# Side-chain substitutions in a minibinder against a bacterial arylsulfatase

## The starting design and its interface

The starting design was a 70-residue minibinder that lay against a bacterial arylsulfatase with two helices and the loop between them.

Target sequence: MAVLKIISETGMFHSACCCTYSEPSTESWYGFLPAVHRRPVSKGKVDFADRSDKINHYITFEVNEGRLKKAVKATVAEYAEKDYILMVSDCVSFSADLARRCRLKVPRVNMTPYGFIEVLSWWNDYIKYE

Starting binder sequence: NIRILFEELRIAIDFLRTSPPLDPRIRRRMARSLRRQIRILLRRNPGRRRELNQLLREVEEVAESRARAA

Predicted starting complex, target first:
């Protein structure tokens, strides 16, 4: 089994995902950003940077490892060519689509980073919520 | 923490209020997402109704105003 961690970053209006696998023990980060720095409407890009030092708020779920791998592959592929549009197709929509592919209950409306984690905590069983 | 939620909503509303001209369809989609989130929060936070309704009015005001031409 694997762990999906969904985070919000303090003061940055950003959400990202950390996937932790058990065989072998590995940790990978995924997110979605504007390709042009600080432009809330621009071409988007998938981001792989480690965000562990910037976690303001997070939630973790136990997920099937094979399903998580498939979900990551599909979500990264989908977002590789997407435009970044704040509150429509952004960092949170990336996290939500990944979570949905893992069979988590996600809102149909695009949320803010912190708000997304709150809704996930209301609708799903989680390992940790901080 | 509801204050962090308010701050995030303020950031997005401020973007709509002050941004360069956007495609009206994109602007409407952004506003729709904000309104829907605020309504979800209203259902979960009845003790914050005044504050959340103020944010909702702000989204509606910004969404109704046309972006100024550049």
């Amino acid at each position: 089994m694997a762990v999906l961690k969904i985070i919000s970053e303090t003061g940055m209006f950003h959400s990202a995902c950390c996937c932790t696998y058990s065989e072998p023990s590995t940790e990978s980060w995924y997110g979605f950003l504007p390709a042009v720095h600080r432009r809330p409407v621009s071409k988007g890009k998938v981001d792989f940077a480690d965000r562990s030092d910037k976690i303001n708020h997070y939630i973790t779920f136990e997920v099937n490892e094979g399903r998580l791998k498939k979900a990551v592959k599909a979500t990264v592929a989908e977002y590789a060519e997407k435009d970044y549009i704040l509150m429509v197709s952004d960092c949170v929509s990336f996290s939500a689509d990944l979570a949905r592919r893992c069979r988590l209950k996600v809102p149909r409306v695009n949320m803010t980073p912190y708000g997304f984690i709150e809704v996930l905590s209301w609708w799903n069983d989680y390992i940790k919520y901080e | 923490n509801i204050r962090i939620l308010f701050e995030e909503l303020r950031i997005a509303i401020d973007f709509l209020r002050t941004s360069p001209p956007l495609d009206p369809r994109i602007r409407r989609r952004m506003a729709r997402s904000l309104r829907r989130q605020i309504r979800i929060l209203l259902r979960r936070n009845p003790g914050r109704r005044r504050e959340l309704n103020q944010l909702l009015r702000e989204v509606e005001e910004v969404a109704e105003s046309r972006a100024r031409a550049a």

All structures were generated by modelling, and the effects on binding were predicted from them rather than measured.

At the binder's amino terminus, Asn1, Ile4 and Leu5 gathered around the target's Tyr114, and Glu8 hydrogen-bonded to the target's Thr112 and the backbone of Tyr114. Further along the first helix, Ile11, Ala12 and Phe15 met a largely nonpolar target surface that included Phe13, Pro40, Leu86 and Met87. The second helix ran past target residues Ile85 to Val88 and on toward Val109, Met111, Thr112 and Trp122. Each step made one substitution in the parent sequence, meaning the best design up to that point.

## Side chains along the two helices

The first step, I40E, replaced a second-helix isoleucine that only grazed the target's Val109, Met111 and Trp122. The resulting binder was predicted to hold the target more loosely than the parent sequence did. The glutamate rested against Trp122, while the binder's Ala12 gained target Phe13 and its Phe15 lost target Val41. A carboxylate is costly to strip of water, and these nonpolar neighbours probably offered little in return.

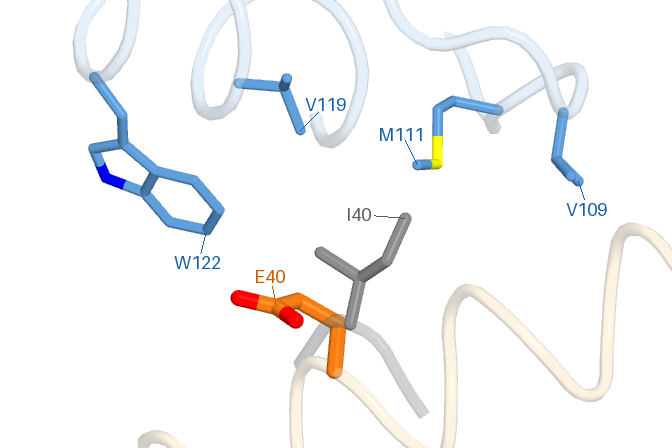
Close-up of I40E with target Val109, Met111, Val119 and Trp122, showing the old side chain in gray, the new one in orange and target residues in blue. The close-ups each come from a single predicted structure, whose polar contacts are dashed; the description keeps to bonds found in a majority of the models.

A12I enlarged a first-helix alanine that touched the target's Met87. As for binding, the variant was expected to do about as well as the parent sequence. The isoleucine reached target Phe13 and Leu86 as well as Met87, but the binder's Ile11 lost Phe13 and its Phe15 lost Val41 and Leu86. The larger side chain seemed to take over its neighbours' packing without adding to it.

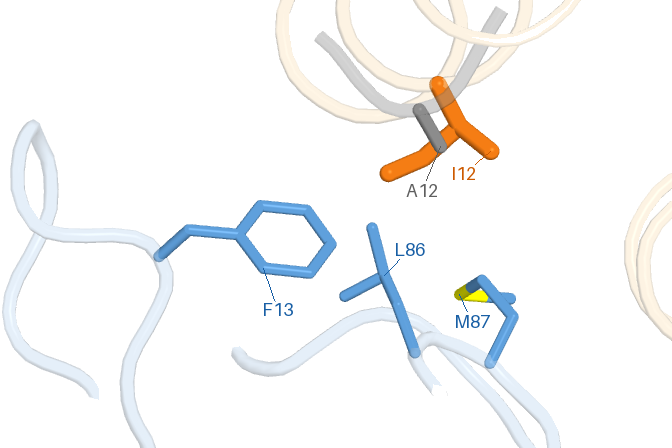
A12I beside target Phe13, Leu86 and Met87.

L34H changed a second-helix leucine that also lay against the target's Met87. For this binder, the substitution was predicted to hinder binding. Histidine kept that contact, and elsewhere the binder's Ala12, Met30 and Ile40 gained contacts while Phe15 lost target Val41. A polar ring was perhaps a poorer partner than leucine for a methionine side chain.

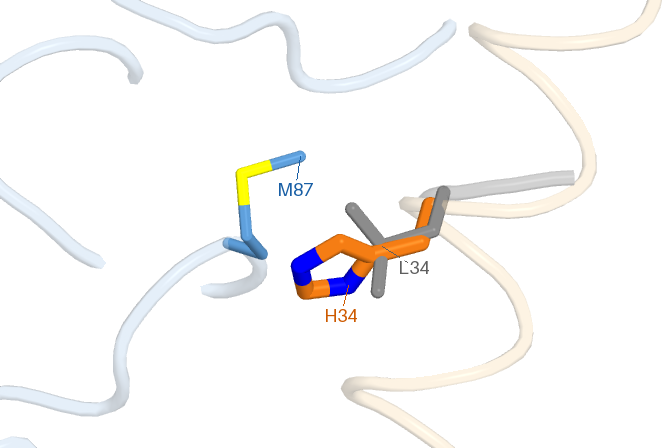
L34H beside target Met87.

## Around the target's Tyr114, Met111 and Met87

I4L was evaluated next, at a first-helix position where isoleucine rested on the target's Tyr114. The modelled binder was about as tight as the parent sequence. Leucine met the same tyrosine, although the binder's Leu5 lost its contact there. The aromatic ring appeared to accept either isomer.

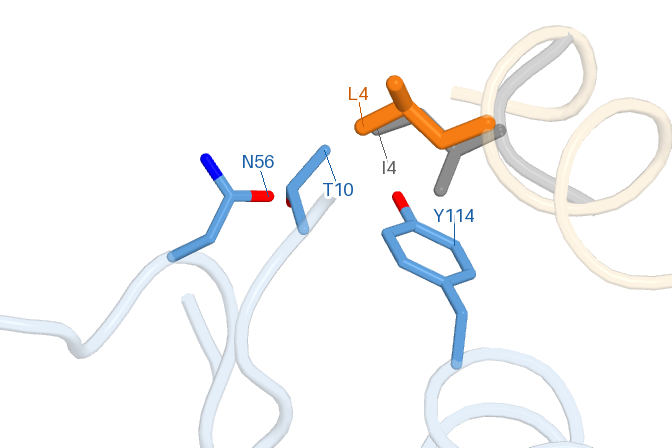
I4L with target Thr10, Asn56 and Tyr114.

The binder's adjacent Leu5 likewise touched the target's Tyr114. With L5M, the design ended up with much the same predicted binding as before. Methionine extended across target Tyr114, Gly115 and Glu118, but the cost of ordering a flexible side chain may have offset its wider reach.

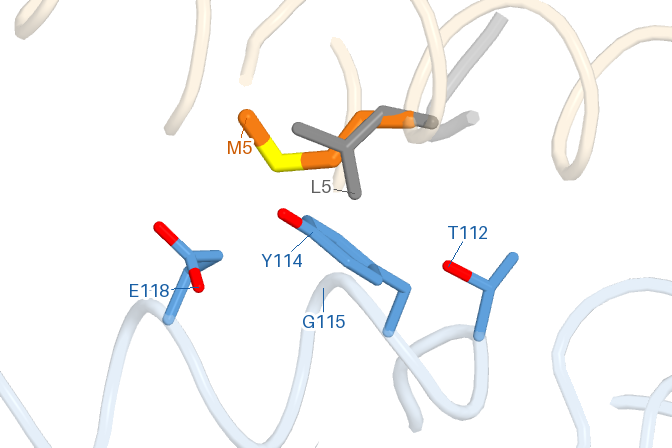
L5M with target Thr112, Tyr114, Gly115 and Glu118.

Q37L removed a second-helix glutamine that lay against the target's Met111 and Thr112 and hydrogen-bonded to both the side chain and backbone of Thr112. The substitution was predicted to help binding, and the variant became the parent sequence. Leucine gave up those bonds and settled on target Val109 and Met111. The first helix gained contacts too: Leu9 with target Thr112, Ile11 with target Gly11, and Ala12 with target Phe13. Ala12 left target Met87, and the binder's Phe15 and Arg44 left Val41 and Trp122, respectively. Nonpolar packing, together with this resettling, was apparently worth more than the glutamine's hydrogen bonds.

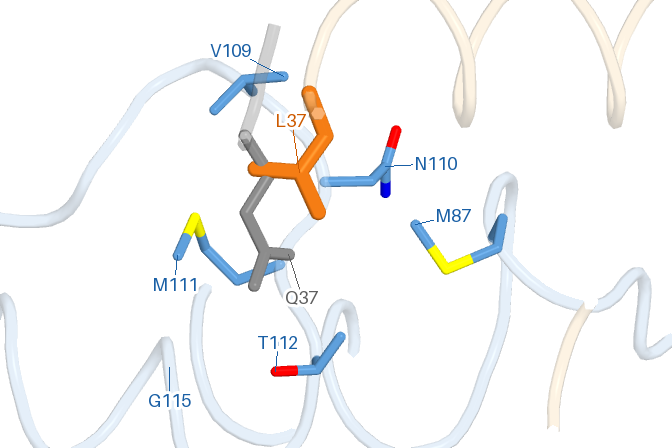
Q37L with target Met87, Val109, Asn110, Met111, Thr112 and Gly115.

It was L34E that was evaluated on the new parent, again replacing the leucine against the target's Met87, and the result was a looser binder in the prediction. Glutamate still touched Met87, but two contacts present in this parent disappeared: the binder's Phe15 left target Arg38, and its Ser33 lost a hydrogen bond to target Asn110. Together with the histidine result, this suggested that position 34 needed to be nonpolar.

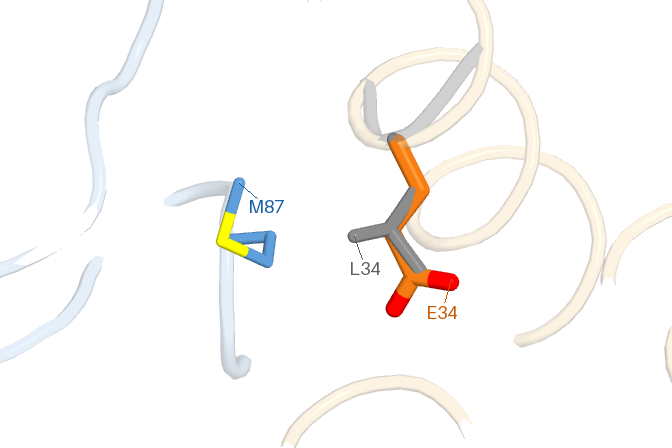
L34E beside target Met87.

## Position 8 and its neighbours on the first helix

The binder's Glu8 nestled among the target's Phe13, Thr112, Pro113 and Tyr114, with hydrogen bonds to Thr112 and the Tyr114 backbone. As for E8Y, the design ended up with far weaker predicted binding. The variant could not be placed on the target with confidence, so no new contacts could be assigned. A bulky ring presumably could not reproduce the carboxylate's bonds in that space.

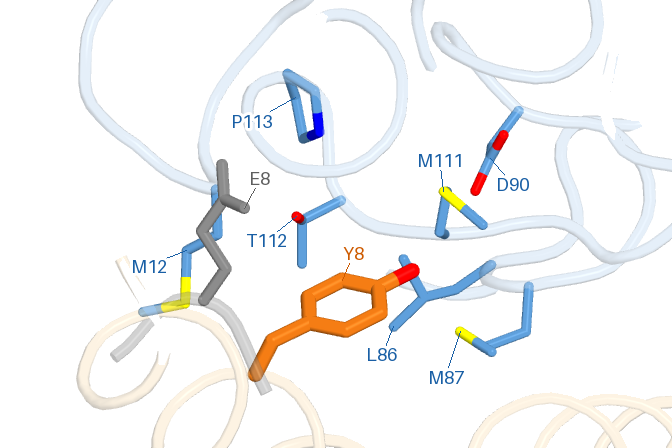
E8Y with target Met12, Leu86, Met87, Asp90, Met111, Thr112 and Pro113.

E8K reversed the charge of the same hydrogen-bonded glutamate. It was predicted to hinder binding greatly. The binder shifted, and the lysine lay on target Leu86 and Met87, formed a salt bridge with Asp90, and hydrogen-bonded to Asn110 and the Met111 backbone. The binder's Glu7 and Phe15 gained contacts, but Asn1 and Ile4 left target Tyr114 and Leu9 left Thr112. Lysine cannot accept hydrogen bonds as glutamate does, and its new partners apparently did not make up for the original arrangement.

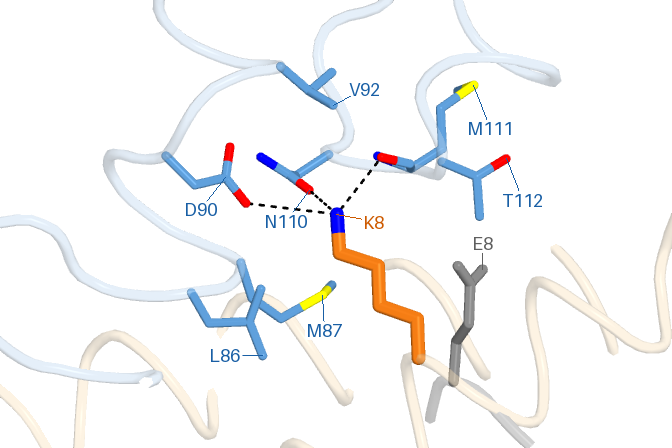
E8K with target Leu86, Met87, Asp90, Asn110 and Met111, with the old binder laid onto the new pose.

E8L put a nonpolar branch where the glutamate had bonded to the target's Thr112 and Tyr114. The resulting binder was computed to be far looser than the parent sequence. No reliable placement emerged for it. Since leucine is close to glutamate in size, the missing polar group seemed a likelier cause than bulk alone.

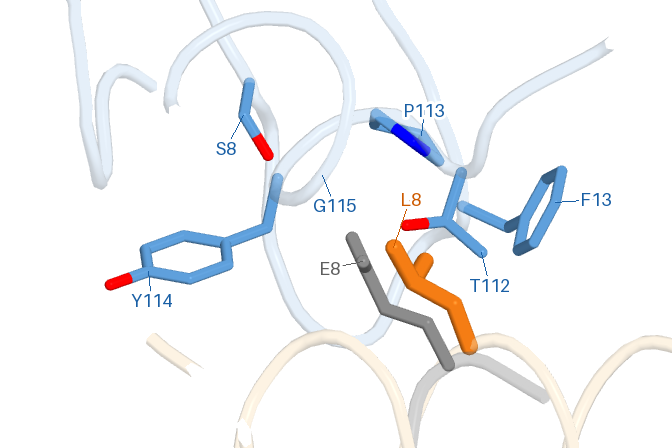
E8L with target Ser8, Phe13, Thr112, Pro113, Tyr114 and Gly115, with the variant laid onto the earlier design's pose.

N1I altered the binder's terminal residue, which made a backbone hydrogen bond to the target's Tyr114. The variant ended up binding far worse in the prediction. Isoleucine lay against target Glu118 without that bond, and the binder's Phe15 lost target Arg38. The branched side chain may have turned the terminus away from Tyr114, although the contacts did not fully explain so large an effect.

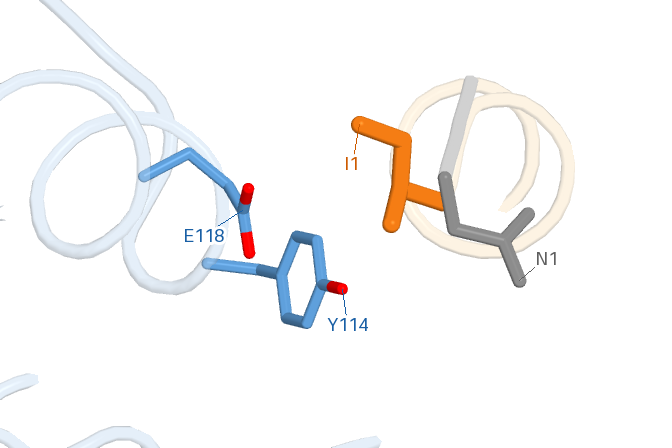
N1I with target Tyr114 and Glu118.

I11W enlarged a first-helix isoleucine that fitted against the target's Gly11 and Phe13. For this binder, the substitution was expected to impair binding severely. Tryptophan kept Phe13 but exchanged Gly11 for Leu86, while the binder's Ala12 lost target Phe13 and Ser33 lost its bond to target Asn110. The indole was probably too large for the close fit beside the glycine and disturbed the seating of both helices.

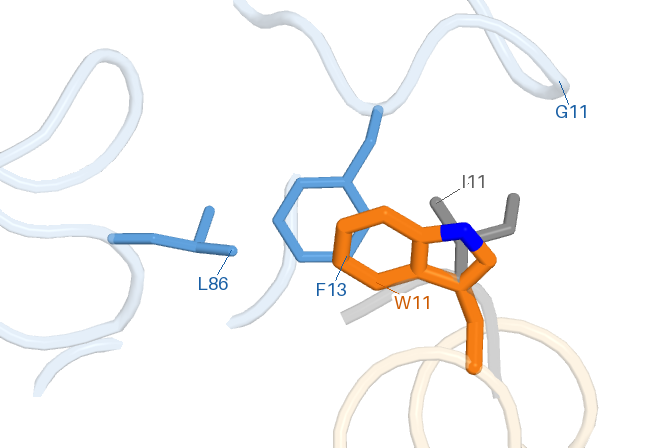
I11W with target Gly11, Phe13 and Leu86.

## The connecting loop and the first helix

P20Q was evaluated in the binder's loop, where proline touched the target's Arg39. The variant was predicted to be about as tight a binder as the parent sequence. Glutamine made no lasting contact with the target, which suggested that the proline's peripheral contact had contributed little.

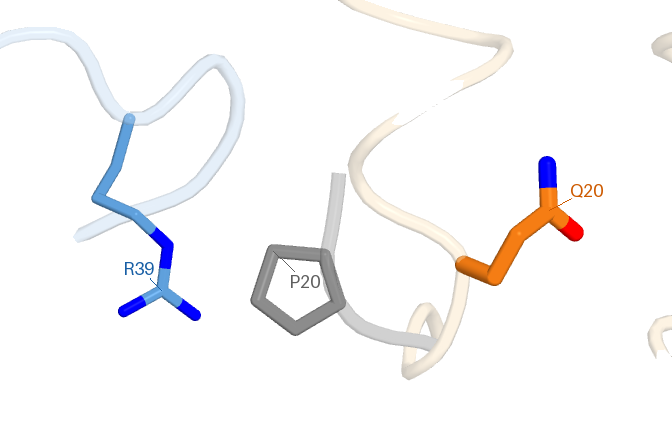
P20Q beside target Arg39.

E8M returned to the glutamate bonded to the target's Thr112 and Tyr114 backbone. The design ended up with far poorer modelled binding. The binder moved, placing the methionine on target Phe13 and Leu86 and its Ile4 on target Gly11, Met12 and Phe13. As with lysine, Asn1 and Ile4 left target Tyr114 and Leu9 left Thr112. All four replacements lacked the carboxylate, which pointed to its hydrogen bonds as what held the first helix in register.

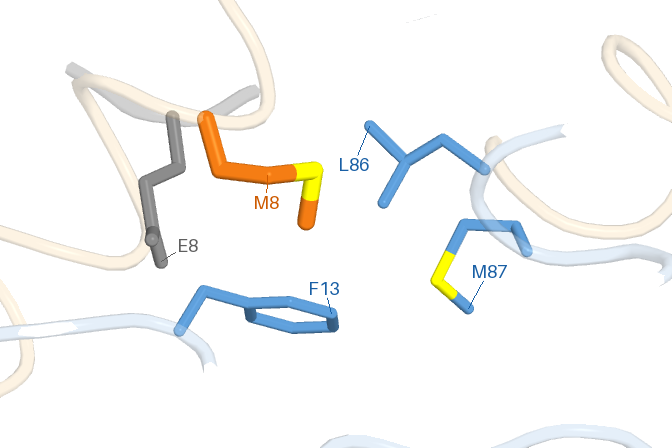
E8M with target Phe13, Leu86 and Met87, with the old binder laid onto the new pose.

I4M offered a longer, unbranched side chain in place of the isoleucine on the target's Tyr114. It was predicted to be roughly neutral for binding. Methionine kept the tyrosine contact, as leucine had, so the exact shape of this nonpolar residue seemed to matter little.

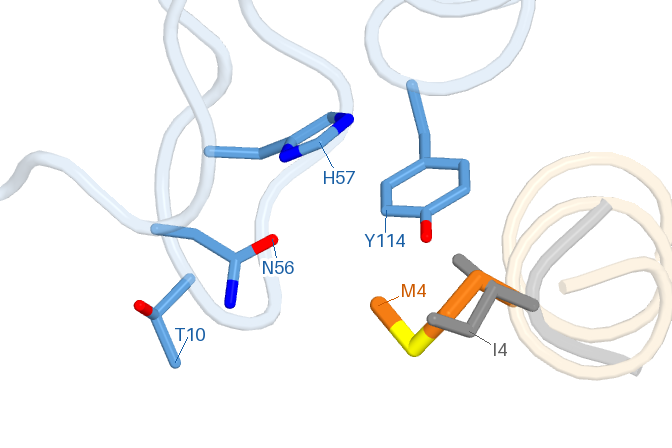
I4M with target Thr10, Asn56, His57 and Tyr114.

L5I replaced a leucine that, in this parent, only brushed the target's Thr112, Tyr114 and Gly115. The resulting binder was predicted to be tighter, and it became the parent sequence. Isoleucine sat against Tyr114 and Gly115, and the binder's Glu8 gained a contact with target Thr10. Methionine had reached both residues in the earlier background with no predicted benefit, so the advantage may have come from a compact side chain, branched near the backbone, that packed with little loss of freedom.

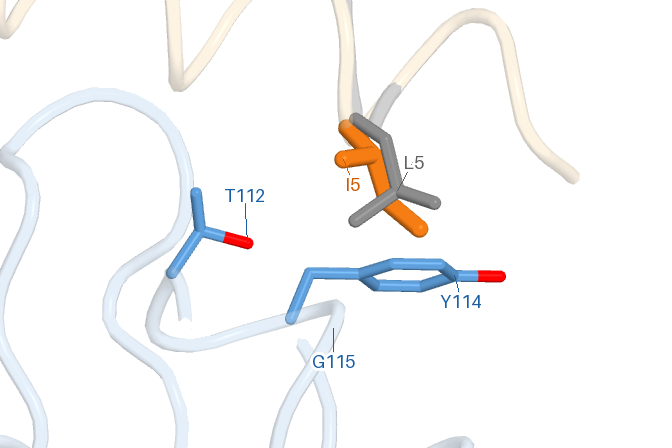
L5I with target Thr112, Tyr114 and Gly115.

## Positions at and beyond the edge of the interface

The binder's own Arg39, on the second helix, had no persistent contact with the target. As for R39A, predicted binding stayed about where it had been. Alanine made no contact either, consistent with a position outside the interface where a small, helix-favoring residue would serve equally well.

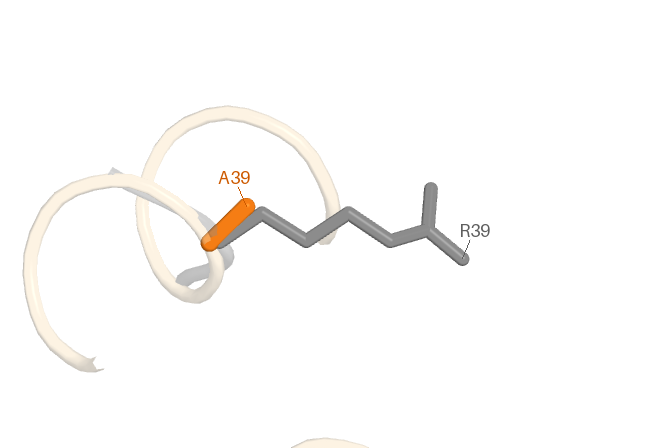
R39A, with no target residue close enough to be drawn.

L9F introduced an aromatic ring at a first-helix leucine that touched the target's Thr112. For this binder, it was computed to hinder binding. Phenylalanine found no stable contact on the target, and the binder's Ser33 lost its hydrogen bond to target Asn110. The rigid ring perhaps could not occupy the space that leucine had used.

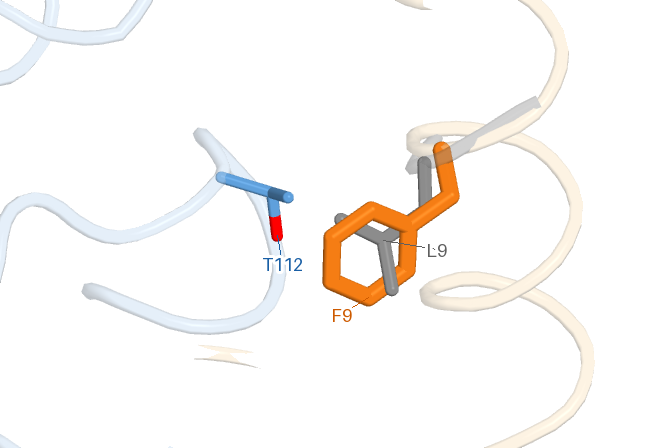
L9F beside target Thr112.

R28D reversed the charge of a second-helix arginine that made no regular contact with the target. The variant was expected to bind about as tightly as the parent sequence. Aspartate also stayed clear of the target, so the charge here appeared to matter little.

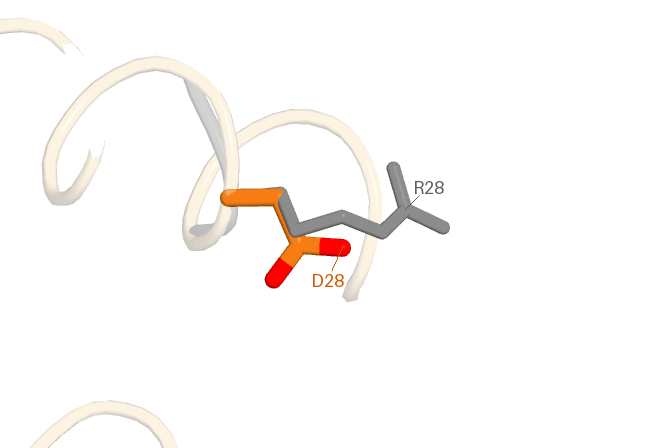
R28D, with no target residue close enough to be drawn.

## The resulting complex

The best design carried Q37L and L5I. It was predicted to bind far better than the starting design, and its interface was modelled with confidence.

Final binder sequence: NIRIIFEELRIAIDFLRTSPPLDPRIRRRMARSLRRLIRILLRRNPGRRRELNQLLREVEEVAESRARAA

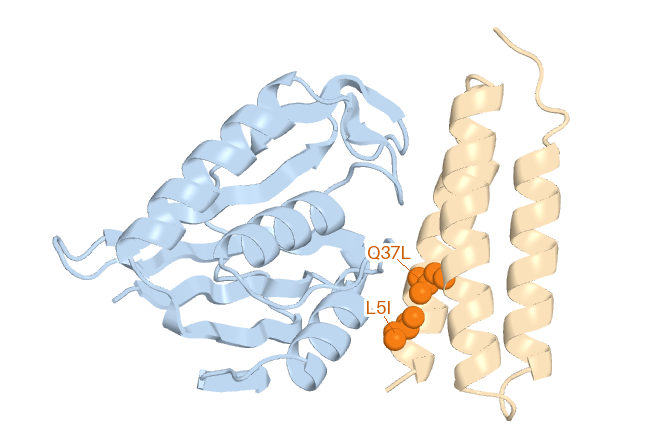
The whole final complex, with the target in pale blue, the binder in pale orange and the side chains that differ from the start as orange spheres.

## What this target asks of a binder

The predictions favored a polar anchor surrounded by closely fitted nonpolar side chains. The anchor was the binder's Glu8, hydrogen-bonded to target Thr112 and the Tyr114 backbone, and the aromatic, aliphatic and positively charged replacements tried there were all strongly disfavored. Asn1, with its backbone bond to target Tyr114, was much preferred to isoleucine. Against the same tyrosine, binder position 4 accepted isoleucine, leucine or methionine, while position 5 did best with isoleucine. Further along the first helix, the models favored leucine at position 9 and isoleucine at 11 over larger aromatic residues, and position 12 took either alanine or isoleucine.

On the second helix, the predictions favored aliphatic residues: Leu34 against target Met87, Leu37 against target Met111, and Ile40 near target Val109. The binder's Phe15, Met30 and Ser33 also contributed contacts, the serine by hydrogen-bonding to target Asn110 and the Met87 backbone, but these positions were never varied. Binder positions 20, 28 and 39 tolerated the substitutions tried. On this computed evidence, a design should avoid removing the carboxylate at position 8, crowding positions 9 and 11 with rings, or placing polar or charged groups at 34, 37 and 40.